# Reading side-chain changes in a nanobody designed against a DUF4468 protein

The target is a DUF4468 domain-containing protein from Ignavibacteria.

Target sequence: MKTFFSLFFFATLAFAQSENWIPVYSDEDKSAYINVTGLNAYQEGDIFVWIQEEYSNALQMEEIDEKIYKVKSYYMISKELKRYSLLDVIYYDEDSNVVKSYSYEHKYDKPEFKYSSPILKNTDMEKILAKCLEVIGNTKP

Starting nanobody, numbered sequentially along the chain: QVQLVESGGGLVQAGGSLRLSCAASGFTSIILSMAWYRQAPGKEREWVAAILGDGGFTKYADSVKGRFTISRDNAKNTVYLQMNSLKPEDTAVYYCYVFAGGRYWGQGTQVTVSA

Structure prediction before any mutation:
Amino acid sequence: MKTFFSLFFFATLAFAQSENWIPVYSDEDKSAYINVTGLNAYQEGDIFVWIQEEYSNALQMEEIDEKIYKVKSYYMISKELKRYSLLDVIYYDEDSNVVKSYSYEHKYDKPEFKYSSPILKNTDMEKILAKCLEVIGNTKP
Amino acid sequence: QVQLVESGGGLVQAGGSLRLSCAASGFTSIILSMAWYRQAPGKEREWVAAILGDGGFTKYADSVKGRFTISRDNAKNTVYLQMNSLKPEDTAVYYCYVFAGGRYWGQGTQVTVSA
């Protein structure tokens, strides 16, 4: 099945044109949001969602010379299996310039690697899944 | 209560191998990076290797490329450092590092490589 071209094209346009971030979790160190634009069209299967984390104090990573103020991450989430995989991550400086980005899309063509990580209880990813499901449920009759 | 528990250090002869482990527990934040640092006696702490995201990208200091391999078991939130072809200059305390909404350090594990 060679259908990725259409989905990729629409996702890129939707991201550039429509940002609808809602809060999921916040504390004194960071705030986390999900972009609900893609969730409004959800019907079944894996949930694909952008997550944005903004930090109160700049963080430094040895791998990246610049100070990091914001991270956007694109996740594929199985609500049935309670597992997820990171597909893309983008690191930003204080002026919201992209400093570094990584993509892992080719890694899930093998079934045993499709969902690399469990969603554990009392974690931010559990809260993110719950919020995604709330949004999906509110957009249905 | 966040914990980083390191293990696998010890004494080994030059040319030998060791595998370090660091089990991360109690983290509620998404772990964005896990890494190993080391500090030899009388020297500054230096970065050794890092693994980003869910394990899709790895990076190494020039001094260990080709000899050390970092890997991650996401189900256990455990990072490993496989150290092969060890040299006396690899002797140091090795520290686990996690970036997850903040910076977290392990207690360190001693690696000693005898000539």

Every structure and outcome here comes from a computer prediction of the interface, not from a laboratory measurement.

## Variant 1

Q: What does T28->S + S29->D do in the binder's CDR1?

A: It is predicted to be very harmful, so the starting design remains the parent. Binder T28 made a backbone hydrogen bond with target D124, and S29 grazed target K30 and D124. The variant cannot be placed reliably. Repulsion between the new aspartate and target D124 is plausible, though neither change is tested alone.

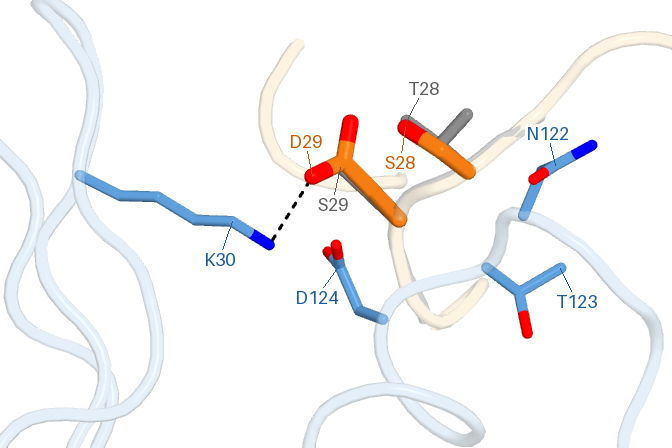
T28->S + S29->D near target K30 and D124, with old side chains gray, new ones orange and target residues blue. Only one of the repeated predictions is pictured each time, with dashes for its possible hydrogen bonds; the description keeps to bonds found in a majority of the models.

## Variant 2

Q: How does the binder fare with D54->L + G56->S + G102->R?

A: The set is predicted to be very helpful and becomes the parent. Binder position 54 trades hydrogen bonds with target L86 and S116 for packing against target Y84, suggesting that this patch suits a nonpolar side chain. Binder S56 rests on target Y104, and R102 reaches the acidic target D29. Several contacts with target E63 disappear, while others form with target Y55, M61 and P118.

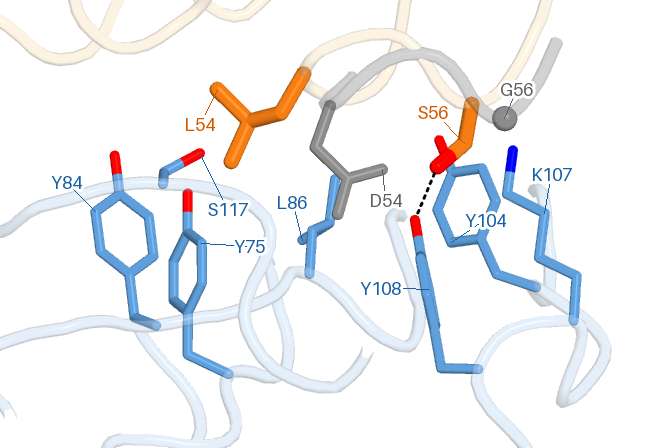
D54->L + G56->S near target Y84, L86 and Y104.

## Variant 3

Q: What comes of two tryptophans in CDR2, S56->W + K59->W?

A: They are predicted to be harmless but bring no clear gain, and the parent stays. Binder W56 keeps the serine's contact with target Y104 and adds target K107, Y108 and F113. W59 lies against target E63 and Y102, where lysine only brushed E63. Covering more surface does not automatically improve a design.

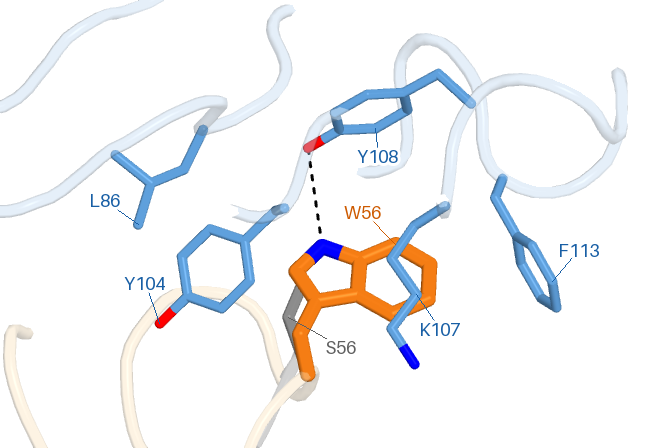
S56->W near target Y104, K107, Y108 and F113.

## Variant 4

Q: What is the effect of S29->R + G55->Y?

A: This pair is predicted to be harmful and is dropped. Binder R29 gains salt bridges with target D27 and D29, but puts a positive charge beside target K30, the serine's former hydrogen-bond partner. Binder Y55 meets target H106 and S116, where glycine had no lasting contact. The binder shifts and its L54 leaves target Y84, which, with the repulsion, may outweigh the gains.

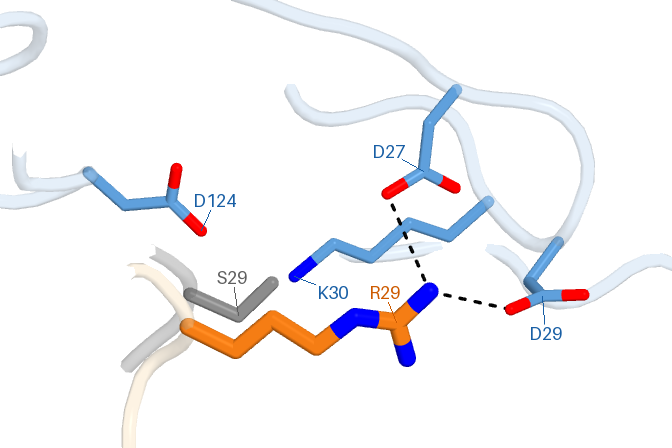
S29->R near target D27, D29 and K30.

## Variant 5

Q: Where does S33->R + F57->Y + G101->P + R103->K lead?

A: Together they are predicted to be very helpful, and all four carry forward. Binder position 33, previously unengaged, forms a salt bridge with target E63 and a hydrogen bond with target Y102. Two other lightly involved positions find partners: K103 pairs with target E62, and P101 settles against target Y55 and L59. Binder Y57 keeps the phenylalanine's packing on target Y102 and Y104. Matching charges and a loop stiffened by proline may both contribute.

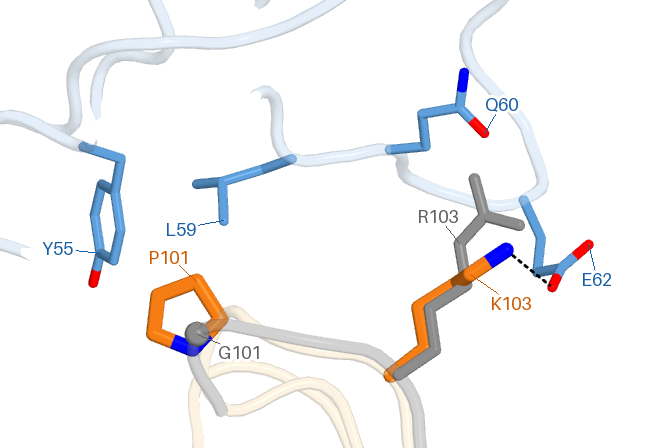
G101->P + R103->K near target Y55, L59 and E62.

## Variant 6

Q: What happens with S29->R + R33->P + L54->F + Y57->R?

A: The combination is predicted to be very harmful and is discarded. No dependable complex emerges. In the parent, S29 bonded to target K30, R33 to target E63 and Y102, L54 covered the patch around target L86, and Y57 lay on target Y102 and Y104. Proline might distort CDR1 or phenylalanine crowd its site, but the causes cannot be separated.

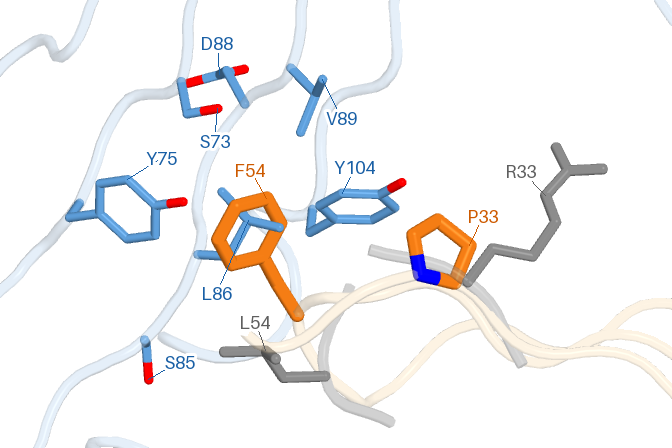
L54->F + R33->P near target Y75, L86 and Y104.

## Variant 7

Q: How do three tyrosines, R33->Y + L52->Y + K59->Y, affect the design?

A: They are predicted to be very harmful, and the parent stands. Binder R33 and K59 both formed salt bridges with target E63, while L52 sat against target Y102 and Y104. The variant's placement is uncertain. Removing both charges while adding three large rings may be more than this region accommodates.

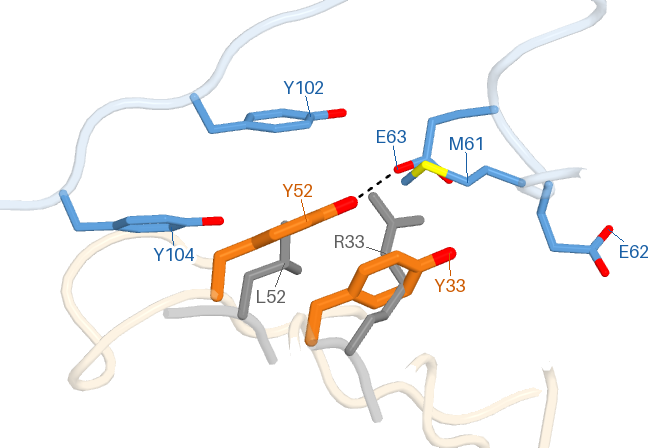
R33->Y + L52->Y near target E63, Y102 and Y104.

## Variant 8

Q: What follows from A100->S + K103->R in CDR3?

A: The pair is predicted to be very harmful and is not kept. Binder position 100 has no persistent target contact before or after. Position 103 exchanges its salt bridge with target E62 for packing on target Q60. That loss may matter, or serine may disturb the loop, but the contacts do not fully explain so large a drop.

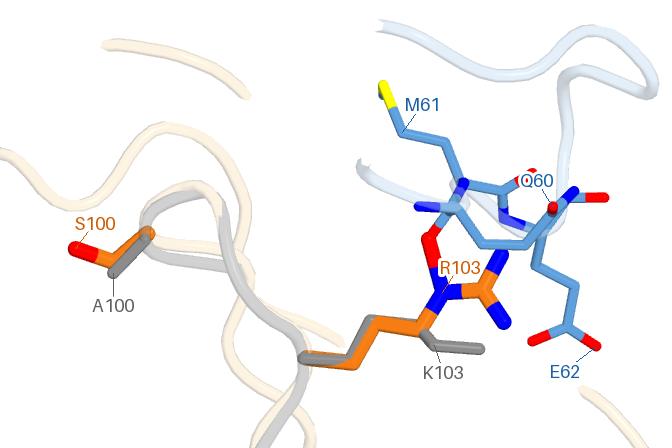
K103->R + A100->S near target Q60, M61 and E62.

## Variant 9

Q: What if the binder swaps two nonpolar residues, L32->F + F99->L?

A: The swap is predicted to be very harmful, leaving the parent in place. Both original residues leaned on target Y91, and F99 also on target M61. The variant finds no convincing arrangement on the target. Since the overall composition is unchanged, the shape at each position probably matters.

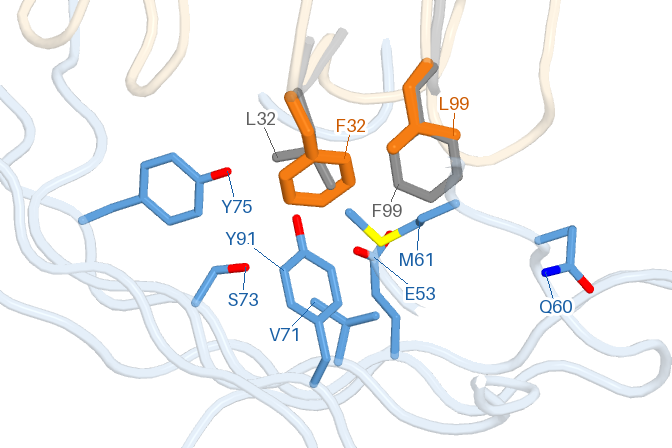
L32->F + F99->L near target M61, V71 and Y91.

## Variant 10

Q: How does I30->V + L52->S + Y97->F + R102->M turn out?

A: It is predicted to be very harmful and is set aside. The binder docks differently: its residue 30 moves from target M125 to Y102, residue 52 leaves target Y102 and Y104 to bond with E62, and residue 97 loses target E62. Binder M102 lands on target L86 and Y104, giving up arginine's salt bridge with target D29 and backbone bonds to target N57 and A58. Weakening several anchors at once may cause the move.

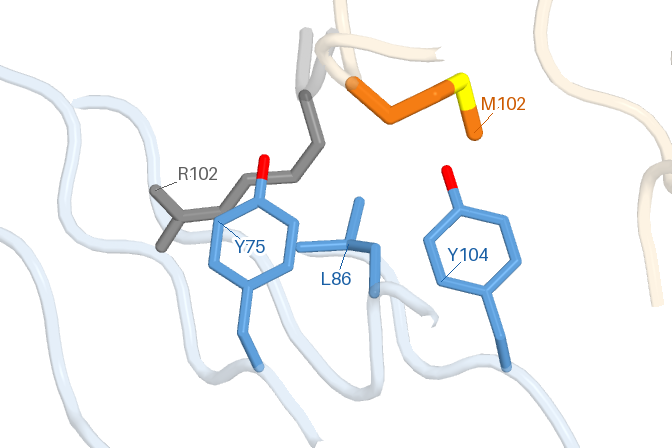
R102->M near target Y75, L86 and Y104.

## Variant 11

Q: What should we expect from T28->N + S56->Y + R102->S?

A: These changes are predicted to be very harmful, and none is retained. Binder N28 preserves the backbone bond with target D124, and Y56 expands a faint contact into packing on target Y104, H106 and S116. However, binder S102 merely skims target D29, losing arginine's salt bridge and hydrogen bonds. That loss is the likeliest cause, although binder L32 and L52 also lose packing.

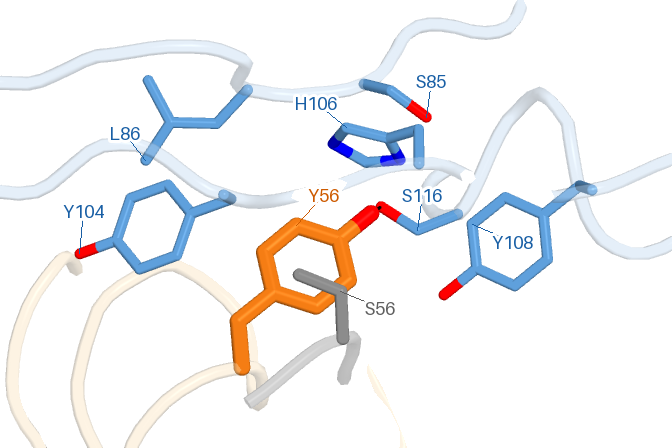
S56->Y near target Y104, H106 and S116.

## Variant 12

Q: What does R33->E + G53->V + R102->G do?

A: The trio is predicted to be very harmful, so the parent is unchanged. The binder sits differently, with E33 placing a negative charge beside target E63, formerly a salt-bridge partner. Binder G102 loses the arginine's hold around target D29, while V53, like the glycine, hardly meets the target. Repulsion and the missing CDR3 anchor are both plausible causes.

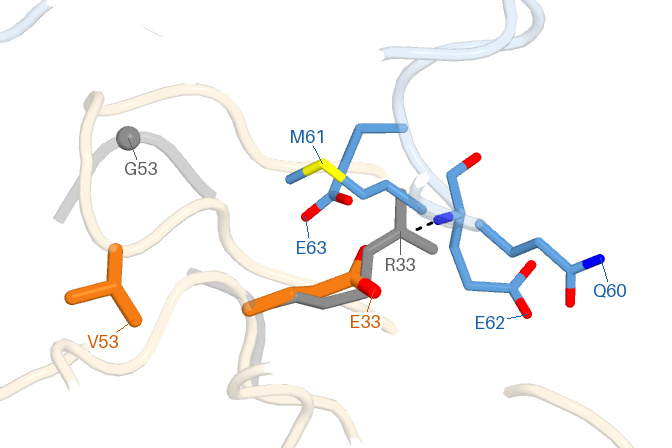
R33->E + G53->V near target M61, E62 and E63.

## Variant 13

Q: How does the design respond to R33->Q + K103->R?

A: This pair is predicted to be helpful and becomes the parent. Binder Q33 gives up the bonds to target E63 and Y102 and makes only light contact, so arginine is not essential there. Binder R103 keeps lysine's salt bridge with target E62, and also lies against target Q60 and bonds to its backbone. In variant 8 the same arginine lacked that salt bridge, suggesting that its value depends on the accompanying residues.

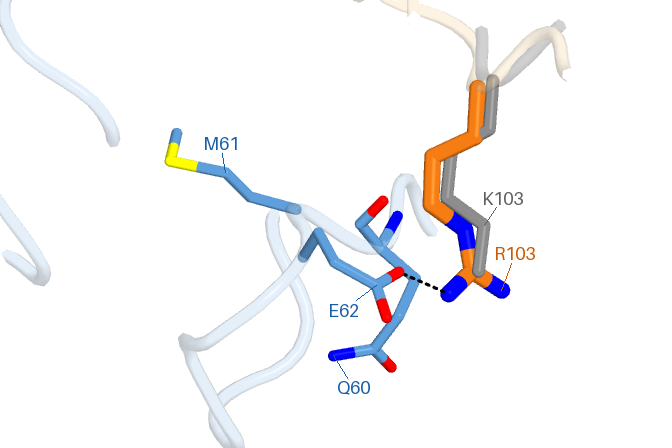
K103->R near target Q60, M61 and E62.

## Variant 14

Q: What results from S56->K + R102->W + R103->S?

A: The variant is predicted to be very harmful and goes no further. Its position on the target is unresolved. Binder S56 was peripheral, but the two arginines paired with target D29 and E62 and bonded to the target backbone at N57, A58 and Q60. Neither tryptophan nor serine supplies their charge, which probably accounts for much of the loss.

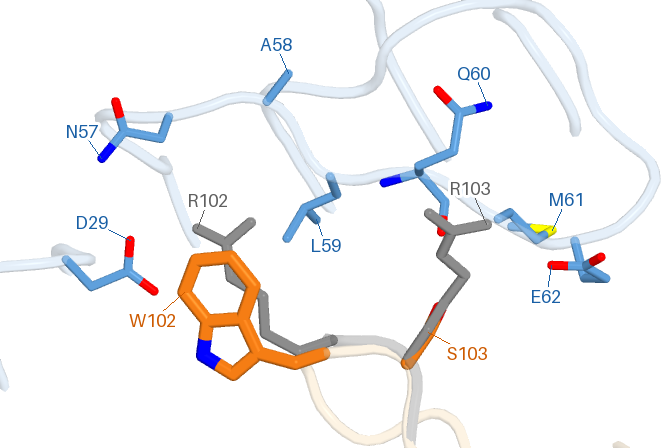
R102->W + R103->S near target D29, Q60 and E62.

## Variant 15

Q: Where does I30->E + F99->G leave the binder?

A: It is predicted to be harmful, and the parent is kept. Binder I30 rested on target M125, whereas E30 contacts and hydrogen-bonds to target Y84. Binder G99 has no side chain to replace the ring against target M61 and Y91. The new polar bond apparently does not repay the lost nonpolar packing.

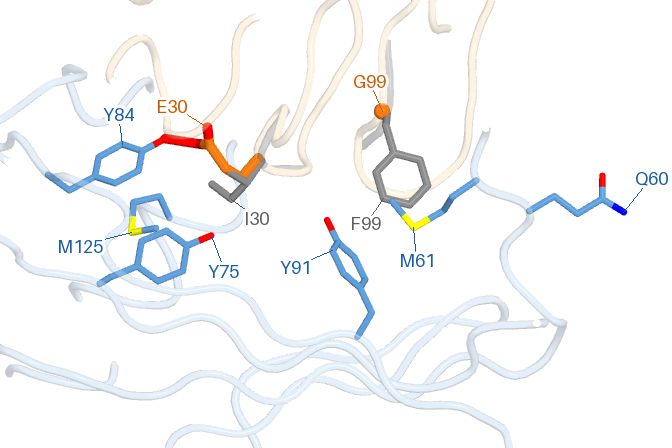
I30->E + F99->G near target M61, Y84, Y91 and M125.

## Variant 16

Q: What is the outcome of L32->Q + L52->F + Y57->Q + R103->D?

A: The four are predicted to be very harmful and are rejected. No trustworthy placement remains. In the parent, L32, L52 and Y57 together covered target Y91, Y102 and Y104, and R103 paired with target E62. Glutamines may suit those rings poorly, and aspartate would be expected to repel the glutamate.

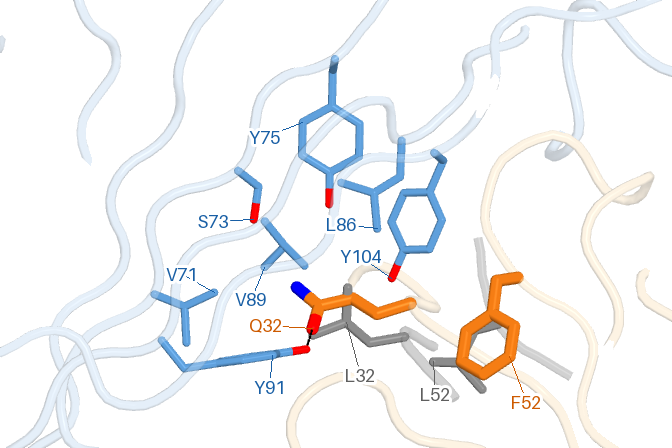
L32->Q + L52->F near target V89, Y91 and Y104.

## Variant 17

Q: How does L54->Y + Y97->F compare with the parent?

A: It is predicted to be harmful and is not adopted. Binder Y54 retains target Y84 and L86, adding a hydrogen bond to Y84, but trades target S85 and S116 for S117. Without its hydroxyl, binder residue 97 loses both its backbone bond and its packing with target E62. Binder W105 also leaves that glutamate, and R103 loses its bond to target Q60, so a looser fit along this loop may be responsible.

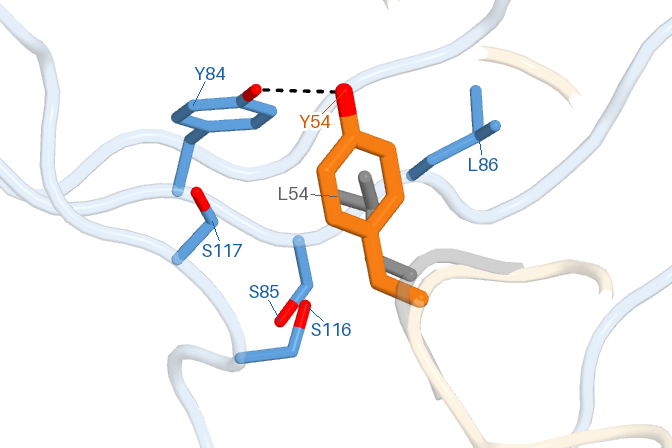
L54->Y near target Y84, L86 and S117.

## What this target wants from a binder

The best design is variant 13, predicted to be far better than the start. Its net changes are S33->Q + D54->L + G56->S + F57->Y + G101->P + G102->R, with position 103 back at its original arginine.

Final sequence: QVQLVESGGGLVQAGGSLRLSCAASGFTSIILQMAWYRQAPGKEREWVAAILGLGSYTKYADSVKGRFTISRDNAKNTVYLQMNSLKPEDTAVYYCYVFAPRRYWGQGTQVTVSA

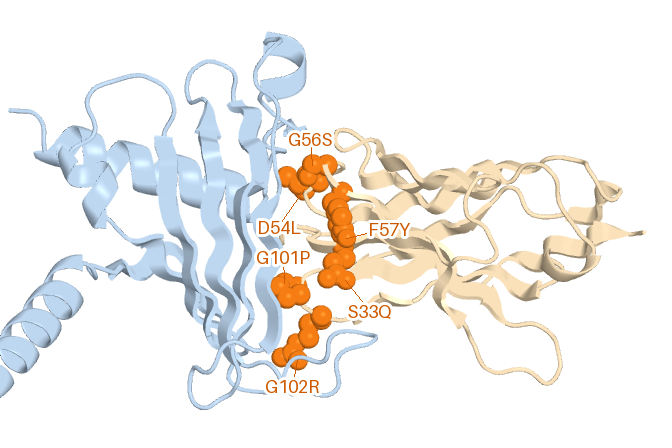
The final complex, with the target pale blue, the binder pale orange and side chains that differ from the start as orange spheres.

The predictions favor a CDR3 with long, positive side chains that also donate hydrogen bonds. Binder R102 and R103 pair with target D29 and E62 and grip the backbone of the target loop from N57 to Q60. Binder Y37, Y97 and W105 gather around target E62, while P101 fits against target Y55 and L59.

They also favor nonpolar packing of a suitable shape: binder I30 on target M125, L32 and F99 on target Y91, L52 and Y57 on target Y104, and L54 on the patch around target Y84 and L86. Binder position 28 contributes through its backbone, framework N74 and A75 meet target S116 to P118, and position 33 can be a neutral glutamine.

The predictions disfavor variants that strip the CDR3 charges, put acids beside target E62, E63 or D124, charge binder position 29, or resize the well-fitted leucines and F99. Extra aromatic bulk in CDR2 brings no predicted gain. Because every variant combines changes, these preferences for single positions remain inferences.